A single tyrosine was the only aromatic residue in a largely helical, acid-rich site on the target, a putative Xre family DNA-binding protein from Gammaproteobacteria. All structures and effects described here came from computational prediction, and none was measured.

Target sequence: MKTTAFGRYLRKLRIDKGMILKDLADALGVSSAYLSALELGKKNISDEVVNQIIGLYGLNANEANELRDAATVSQPVVKFDLKNANSQERELVAVFARKYQEMSPEKKEKLMDFLEG

Starting nanobody sequence: QVQLVESGGGLVQTGGSLRLSCAASGRTGSIRIMGWFRQAPGKEREFVSSISRSRGRTFYANSVKGRFTISRDNAKNTVYLQMNSLKAEDTAVYYCAAMRYALSQGTSPFLYDYWGQGTQVTVSS

Modelled complex:
């Protein structure tokens, strides 16, 4: 199953509000296909779409943070704006982008430990 | 896989304290965030607190901030929830949870991959 954290969270919200996928898509002014793609993590989830959902469902601060967290971990693409980066920073990002899938699970865990530190 | 076992629940008087423990076993190296949630009868499961693996960054629901403290013993793969100044509203089943994603504060229950079976905390007057 390719359901993402964002997709699972958003389905809970719309079911709690008695809405099917089409109802939410209509309320957001987008197609059902586009909304499905967001739920499946196939398209980038913009801050604007997240804010529209927050407003539509009247989410409080905790609920809004939960939705933002879910969106953060469900993005299909991460972009780096390197216009102000130096040569070493550009190289670091490029090397990471090429190598991250090759890293063993153990190396990925250690890198995450380092980055969190 | 990862197994989570909670302990330390029980009955306590208002104003009292309890310390909950959650022992993680199995493939624990993949865990980035551990958290505590609680569920009172007839209510939805709600976030209580979370802690990150490396730096021990903590986050708390507003309703428990200042009263509850989450901590972690990485050597034992165990997290603790110290609950002080307990109120009747804190009565619930408390669940430990673990997540593989580090880029979150850990407030959404849908982000967590692993869940314990829960431990009952009852606060009586």
């Amino acid at each position: 199953m390719k359901t993402t954290a964002f997709g699972r969270y958003l389905r809970k919200l719309r079911i709690d509000k008695g809405m099917i996928l089409k109802d939410l898509a209509d309320a957001l002014g987008v197609s059902s296909a586009y909304l499905s793609a967001l739920e499946l993590g196939k398209k980038n989830i913009s801050d604007e779409v997240v804010n529209q959902i927050i407003g539509l469902y009247g989410l409080n601060a905790n609920e809004a943070n939960e939705l933002r967290d879910a969106a953060t971990v469900s993005q299909p693409v991460v972009k780096f704006d390197l216009k102000n980066a130096n040569s070493q920073e550009r190289e670091l990002v490029a090397v990471f982008a090429r190598k991250y899938q090759e890293m063993s699970p153990e190396k990925k865990e250690k890198l995450m430990d380092f980055l969190e530190g | 896989q990862v197994q989570l076992v909670e302990s330390g629940g029980g009955l306590v008087q208002t104003g009292g304290s309890l310390r909950l423990s959650c022992a993680a076993s199995g493939r624990t190296g993949s865990i980035r965030i551990m958290g505590w949630f609680r569920q009172a009868p007839g209510k939805e499961r709600e976030f209580v607190s979370s802690i990150s693996r490396s730096r021990g960054r903590t986050f708390y629901a507003n309703s428990v901030k200042g009263r509850f403290t989450i901590s972690r013993d990485n050597a034992k793969n165990t997290v603790y929830l110290q609950m002080n100044s307990l109120k009747a509203e804190d009565t619930a089943v408390y669940y430990c949870a673990a997540m593989r994603y580090a880029l979150s504060q850990g407030t959404s229950p849908f982000l967590y991959d692993y869940w314990g079976q829960g431990t009952q905390v009852t606060v009586s007057s």

Residues were numbered sequentially along each chain, without an antibody numbering scheme, and both chains had a D113. In the starting model, binder R32 (CDR1) and R53 (CDR2) formed salt bridges with target D113. In CDR3, binder F110 rested against target Y9 and K12, and binder L111 against target D69 and A70.

The first variant carried the CDR3 mutations L103H and L111E, and the predicted advantage in binding went to the starting design. Binder L103 had only grazed target T72, while L111 had lain against target D69 and A70. The variant could not be placed reliably, so its contacts were unknown. A glutamate near target D69 may have been repelled, but the two mutations were not separated.

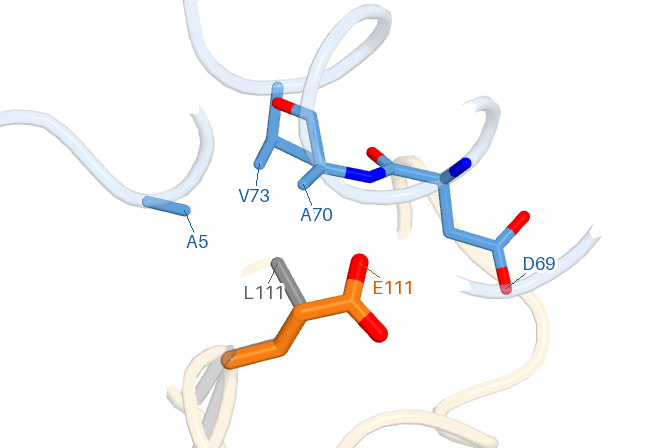
Binder L111E, with the variant overlaid on the earlier design's pose, showing the old side chain in gray, the new one in orange and target A5, D69, A70 and V73 in blue. The close-ups each come from a single predicted structure, whose polar contacts are dashed; a bond that most other predictions lack is treated as absent in the text.

The variant with R100P and F110Y in CDR3 was predicted to bind the target better, and it became the best design so far. Binder position 100 made no lasting contact as either residue. Y110 kept the phenylalanine's packing on target Y9 and K12, extended it to L13 and D16, and hydrogen-bonded to D16. Binder L103 also settled against target D69 and V73, while R32 lost a hydrogen bond to the target E109 backbone. The added hydroxyl, a good partner for a carboxylate, plausibly helped, although proline may also have shaped the loop.

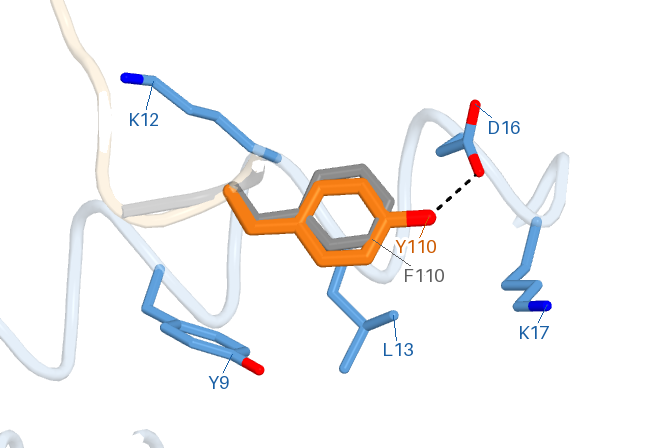
Binder F110Y near target Y9, K12, L13 and D16, with the old binder overlaid on the new pose.

Benchmarked against the best design so far, the L111V variant ranked higher for predicted binding and was carried forward. In this background the CDR3 leucine lay against target Y9 and E66, and valine did the same. Binder Y110 gained a backbone hydrogen bond to target K12, and binder S108 lost its packing on target Y9. These small rearrangements did not clearly explain the gain.

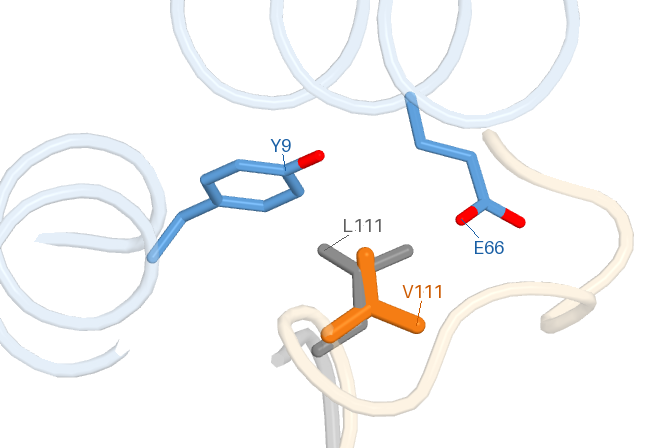
Binder L111V beside target Y9 and E66.

When introduced into CDR2, R53Y impaired predicted binding. Arginine had packed against target D113 and formed a salt bridge with it, whereas tyrosine found no stable partner. A neutral ring was probably a poor substitute for a flexible, positively charged side chain facing this aspartate.

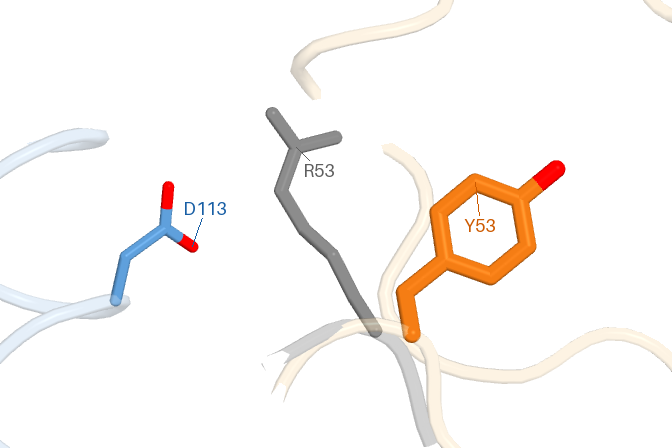
Binder R53Y beside target D113.

For R32H in CDR1 with R55N in CDR2, the computed verdict was strongly destabilizing for binding. Binder R32 had formed salt bridges with target D113 and E116, but histidine only brushed these residues and M112. N55 retained the hydrogen bond to the target E116 backbone while losing the packing on G117. Removing positive charge beside this acidic stretch was a likely cause, though neither mutation was tested alone.

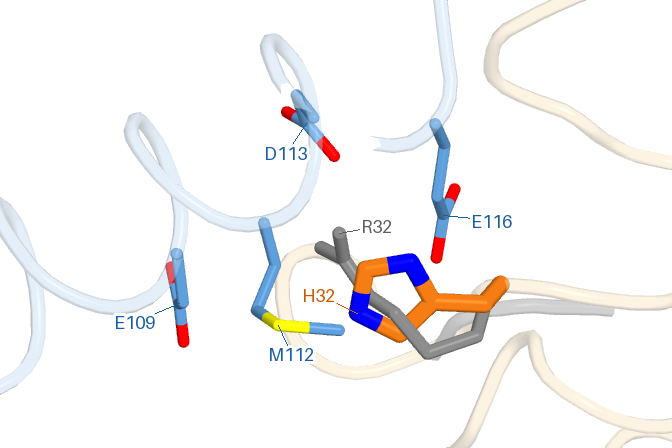
Binder R32H with target E109, M112, D113 and E116.

Between Y110I and the best design so far, predicted binding favored the existing design by a wide margin. Isoleucine still touched target Y9, K12 and L13, but it lost the packing and hydrogen bond to D16 and the backbone hydrogen bond to K12. Binder D113 also ceased to pack against target R8. Hydrophobic bulk alone thus seemed insufficient at this CDR3 position, where tyrosine offered both a flat ring and a polar tip.

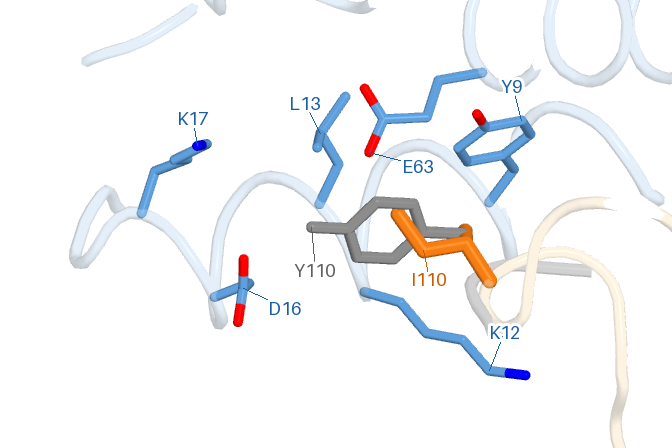
Binder Y110I among target Y9, K12, L13 and D16.

With S54L in CDR2 and T107H in CDR3, the nanobody was expected to bind far worse. Leucine lay against target D113 and E116 but could not reproduce the serine's hydrogen bond to E116. Binder T107 had hydrogen-bonded to target E66 through backbone and side chain, whereas histidine scarcely reached it. Each mutation removed a small hydroxyl-bearing residue from beside a carboxylate, so either could have contributed.

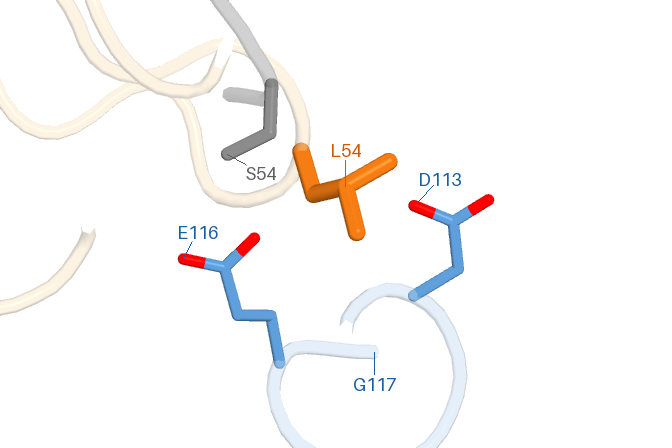
Binder S54L near target D113, E116 and G117.

Compared with the best design so far, the P109R variant ranked higher for modelled binding and replaced it. The CDR3 proline had made only marginal contact with target K12, while arginine formed a salt bridge with target D16, the aspartate already engaged by binder Y110. Binder Y101 and S108 also gained packing on target V73 and E63, respectively. The new charge pair was the simplest explanation, although freeing the backbone from proline may have helped.

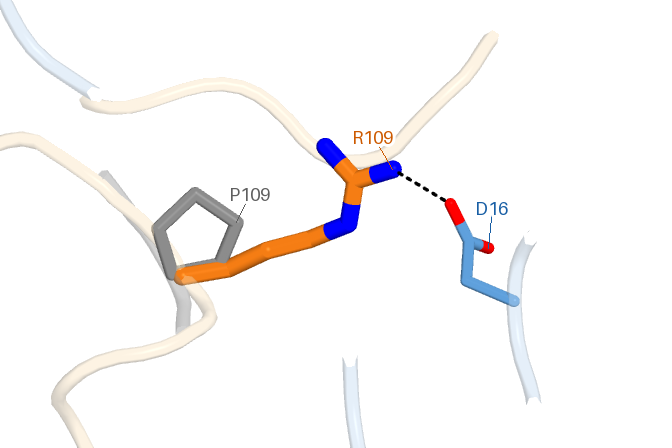
Binder P109R beside target D16.

Introduced together into CDR3, G106R and D113E greatly impaired predicted binding. The backbone of binder G106 had hydrogen-bonded to target E66, and arginine kept only a glancing contact despite its complementary charge. Binder E113 preserved the aspartate's packing on target R8 and its salt bridges with R8 and K12, but packing on target E63, E66 and V73 was lost elsewhere in the loop. A disturbed loop conformation was plausible, arising from either the loss of glycine or the longer acid.

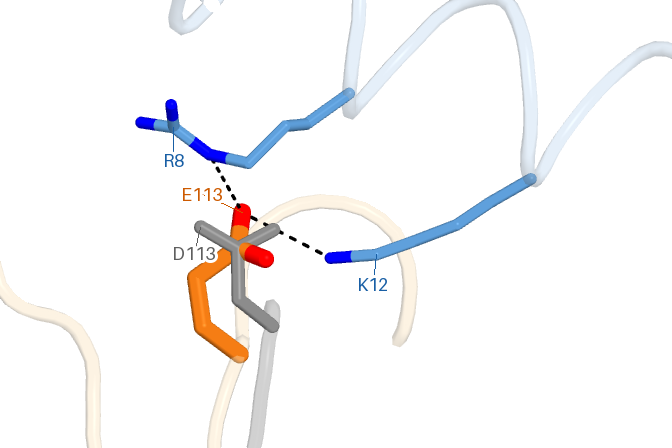
Binder D113E with target R8 and K12.

The mutation L103S proved roughly neutral for computed binding and was not retained. The CDR3 leucine had covered target D69, T72 and V73, whereas serine only skimmed D69 and V73. Binder Y101 also lost contact with target V73, while binder R32 gained packing on target M112. The leucine's contacts apparently contributed little, or their loss was offset.

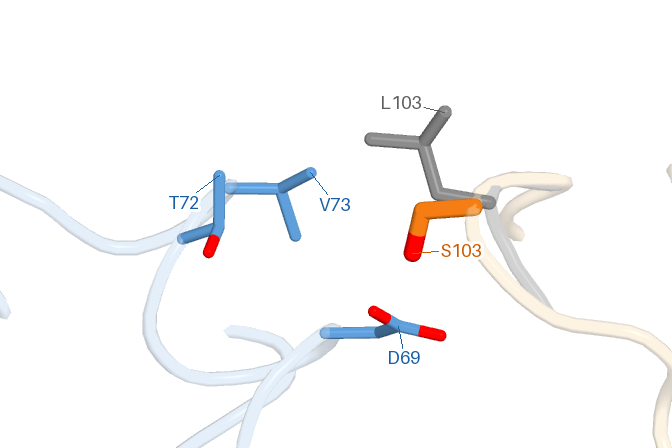
Binder L103S near target D69, T72 and V73.

R55E against the best design so far was about a tie in predicted binding, and arginine was kept. Glutamate still rested on target G117 but lost the hydrogen bond to the target E116 backbone. Tolerance of a charge reversal suggested that the charge of this CDR2 residue mattered little, consistent with the arginine having formed no salt bridge.

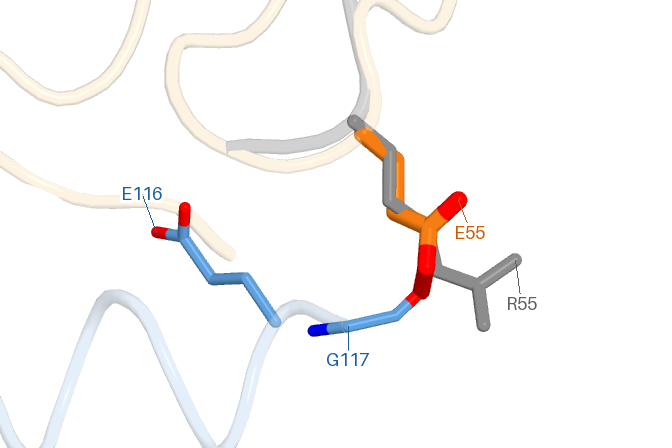
Binder R55E beside target E116 and G117.

The variant combining S54R and Y110F was predicted to bind the target worse. Binder S54 had hydrogen-bonded to target D113 and E116, and arginine exchanged these bonds for packing and a salt bridge with D113. Binder R32 meanwhile lost its own bridge to that aspartate, suggesting competition between the arginines. F110 preserved the tyrosine's contacts except the hydrogen bond to target D16. Either mutation could have accounted for the decline.

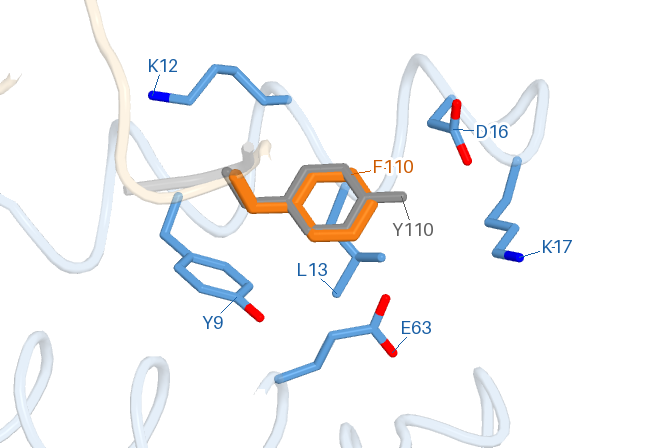
Binder Y110F among target Y9, K12, L13 and D16.

Set against the best design so far, the variant with Y110F and V111L ranked far lower for predicted binding. Both mutations restored starting residues. F110 packed only on target Y9 and K12, without the tyrosine's hydrogen bonds, and L111 left target Y9 and E66 for faint contact with A5 and A70. Binder framework residue E44 also came near the like charge of target D16. Because phenylalanine had retained broader packing beside valine in the preceding variant, these neighboring positions may have influenced each other's fit.

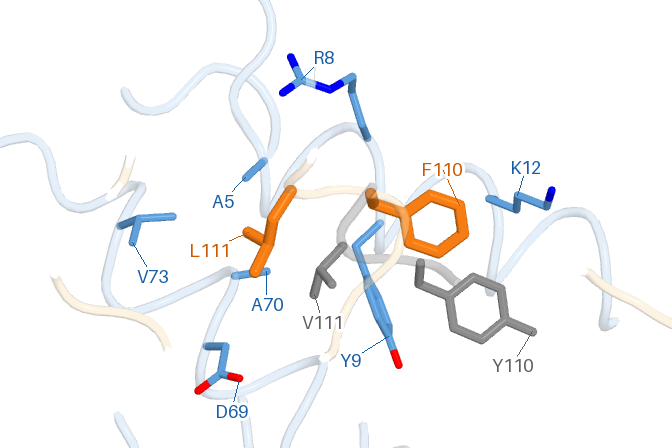
Binder Y110F and V111L with target A5, Y9, K12 and A70.

When placed in the binder's CDR3, Y101H and D113A severely weakened modelled binding. Y101 had lain against target A5, A70 and V73, of which histidine kept only V73. Alanine lost the aspartate's salt bridges to target R8 and K12 and made no persistent contact. The binder also shifted on the target, losing the backbone hydrogen bond from its G106 to target E66. Binder D113 may have helped anchor the loop on this basic patch, but its effect was not isolated.

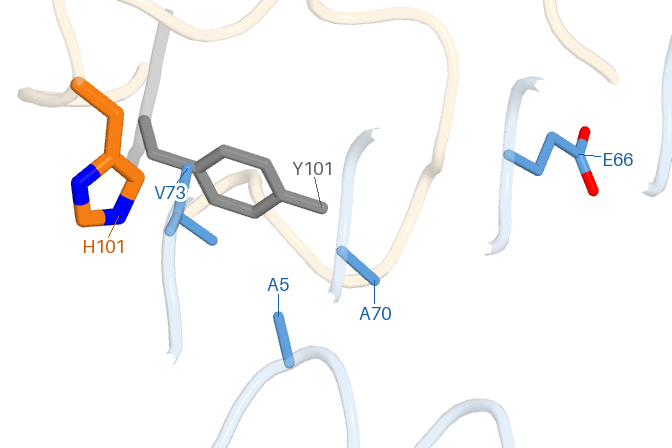
Binder Y101H near target A5, E66, A70 and V73.

The pair G106A and Y110S was computed to be strongly destabilizing for binding. Alanine lost the glycine's backbone hydrogen bond to target E66. Serine still touched target Y9 and K12 but no longer reached L13 or D16, and the tyrosine's hydrogen bonds disappeared. New hydrogen bonds from binder S104 to target D69 evidently did not compensate. The result agreed with that for Y110I, although even a methyl group at binder position 106 may have added to the cost.

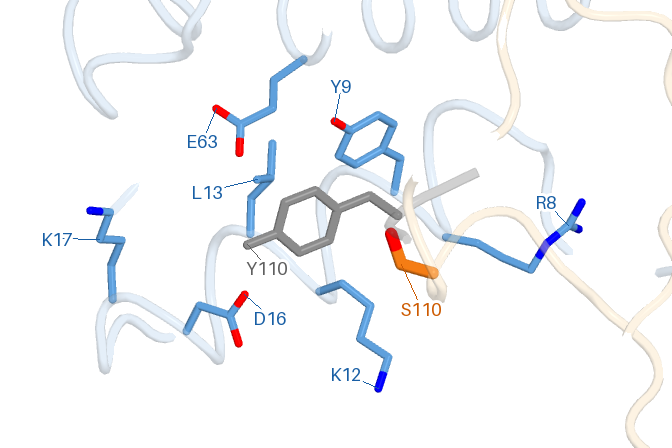
Binder Y110S with target R8, Y9, K12, L13 and D16.

In the comparison of S108Y with the best design so far, the predicted binding advantage stayed with the existing design. The CDR3 serine had packed on target E63 and made a backbone hydrogen bond to E66. Tyrosine spread across target Y9, E63 and E66 but lost that bond, and the salt bridge between binder R109 and target D16 also broke. The broader packing seemed not to repay the polar contacts it displaced.

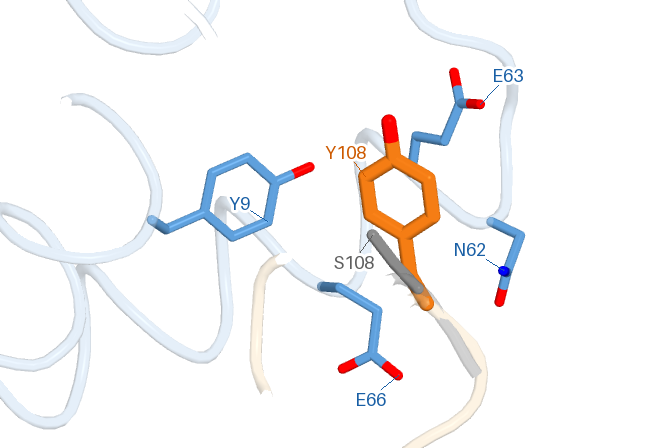
Binder S108Y near target Y9, N62, E63 and E66.

The variant bearing M99L and V111R in CDR3 was expected to bind the target better, and both mutations were carried forward. Neither residue at binder position 99 contacted the target consistently. R111 kept the valine's packing on target Y9 and E66, reached A70, and added a salt bridge with E66 and a hydrogen bond to its backbone, although binder S104 and S108 each lost an interaction with that glutamate. Arginine's aliphatic stem and charged tip appeared well matched to a tyrosine beside an acid, but a contribution from M99L could not be excluded.

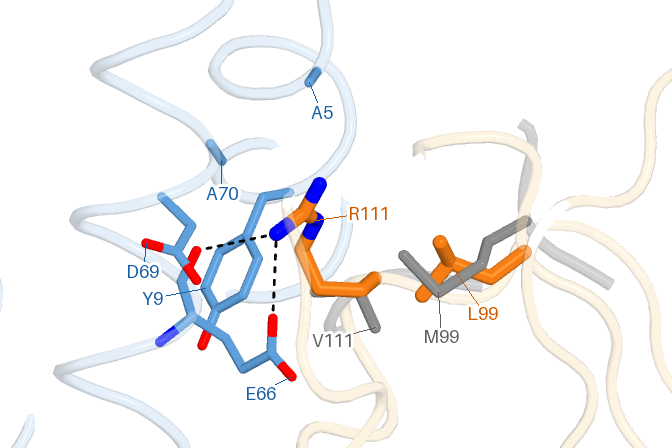
Binder V111R and M99L with target Y9, E66, D69 and A70.

Relative to the best design so far, the variant with G106S and R109L ranked far lower for predicted binding. Serine hydrogen-bonded to target E66 in place of the glycine's backbone bond. Leucine lost the salt bridge to target D16 and only grazed K12, much as the original proline had. Loss of this charge pair fitted the earlier P109R result, though replacing glycine may also have strained the loop.

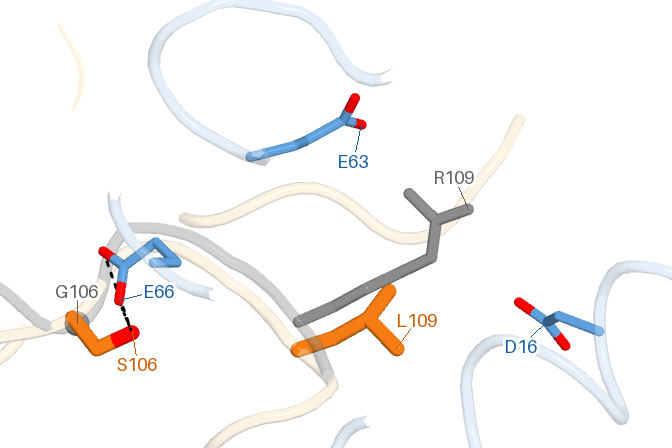
Binder R109L and G106S near target D16, E63 and E66.

The best design overall carried M99L, R100P, P109R, F110Y and L111R, all in CDR3. It was predicted to bind far better than the starting nanobody, and its interface was modelled with confidence.

Final nanobody sequence: QVQLVESGGGLVQTGGSLRLSCAASGRTGSIRIMGWFRQAPGKEREFVSSISRSRGRTFYANSVKGRFTISRDNAKNTVYLQMNSLKAEDTAVYYCAALPYALSQGTSRYRYDYWGQGTQVTVSS

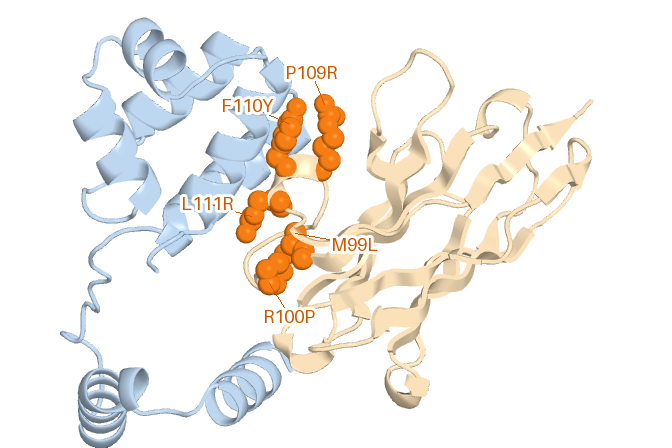
The whole final complex, with the target in pale blue, the binder in pale orange and side chains differing from the start as orange spheres.

Taken together, the predictions favored a binder that packed around target Y9 and paired with the surrounding charges. In CDR3 this meant a tyrosine at 110 spanning target Y9, K12 and L13 and hydrogen-bonding to D16, an arginine at 109 for target D16 and, probably, an arginine at 111 for target E66. Small residues at binder positions 106 to 108 appeared to let the loop hydrogen-bond closely to target E66, while binder D113 complemented target R8 and K12. Opposite target D113 and E116, the predictions favored arginine at binder position 53 and, on the evidence of paired mutations, arginine at 32 and serine at 54.

Binder positions 55 and 103 tolerated the single mutations tried. The predictions disfavored removing salt-bridging side chains, replacing binder Y110 and enlarging residues 106 to 108, although positions 106 and 107 were never changed alone. An acid at binder position 111 also appeared unfavorable, with the same reservation. Added packing was generally a poor exchange for a well-placed hydrogen bond or charge pair.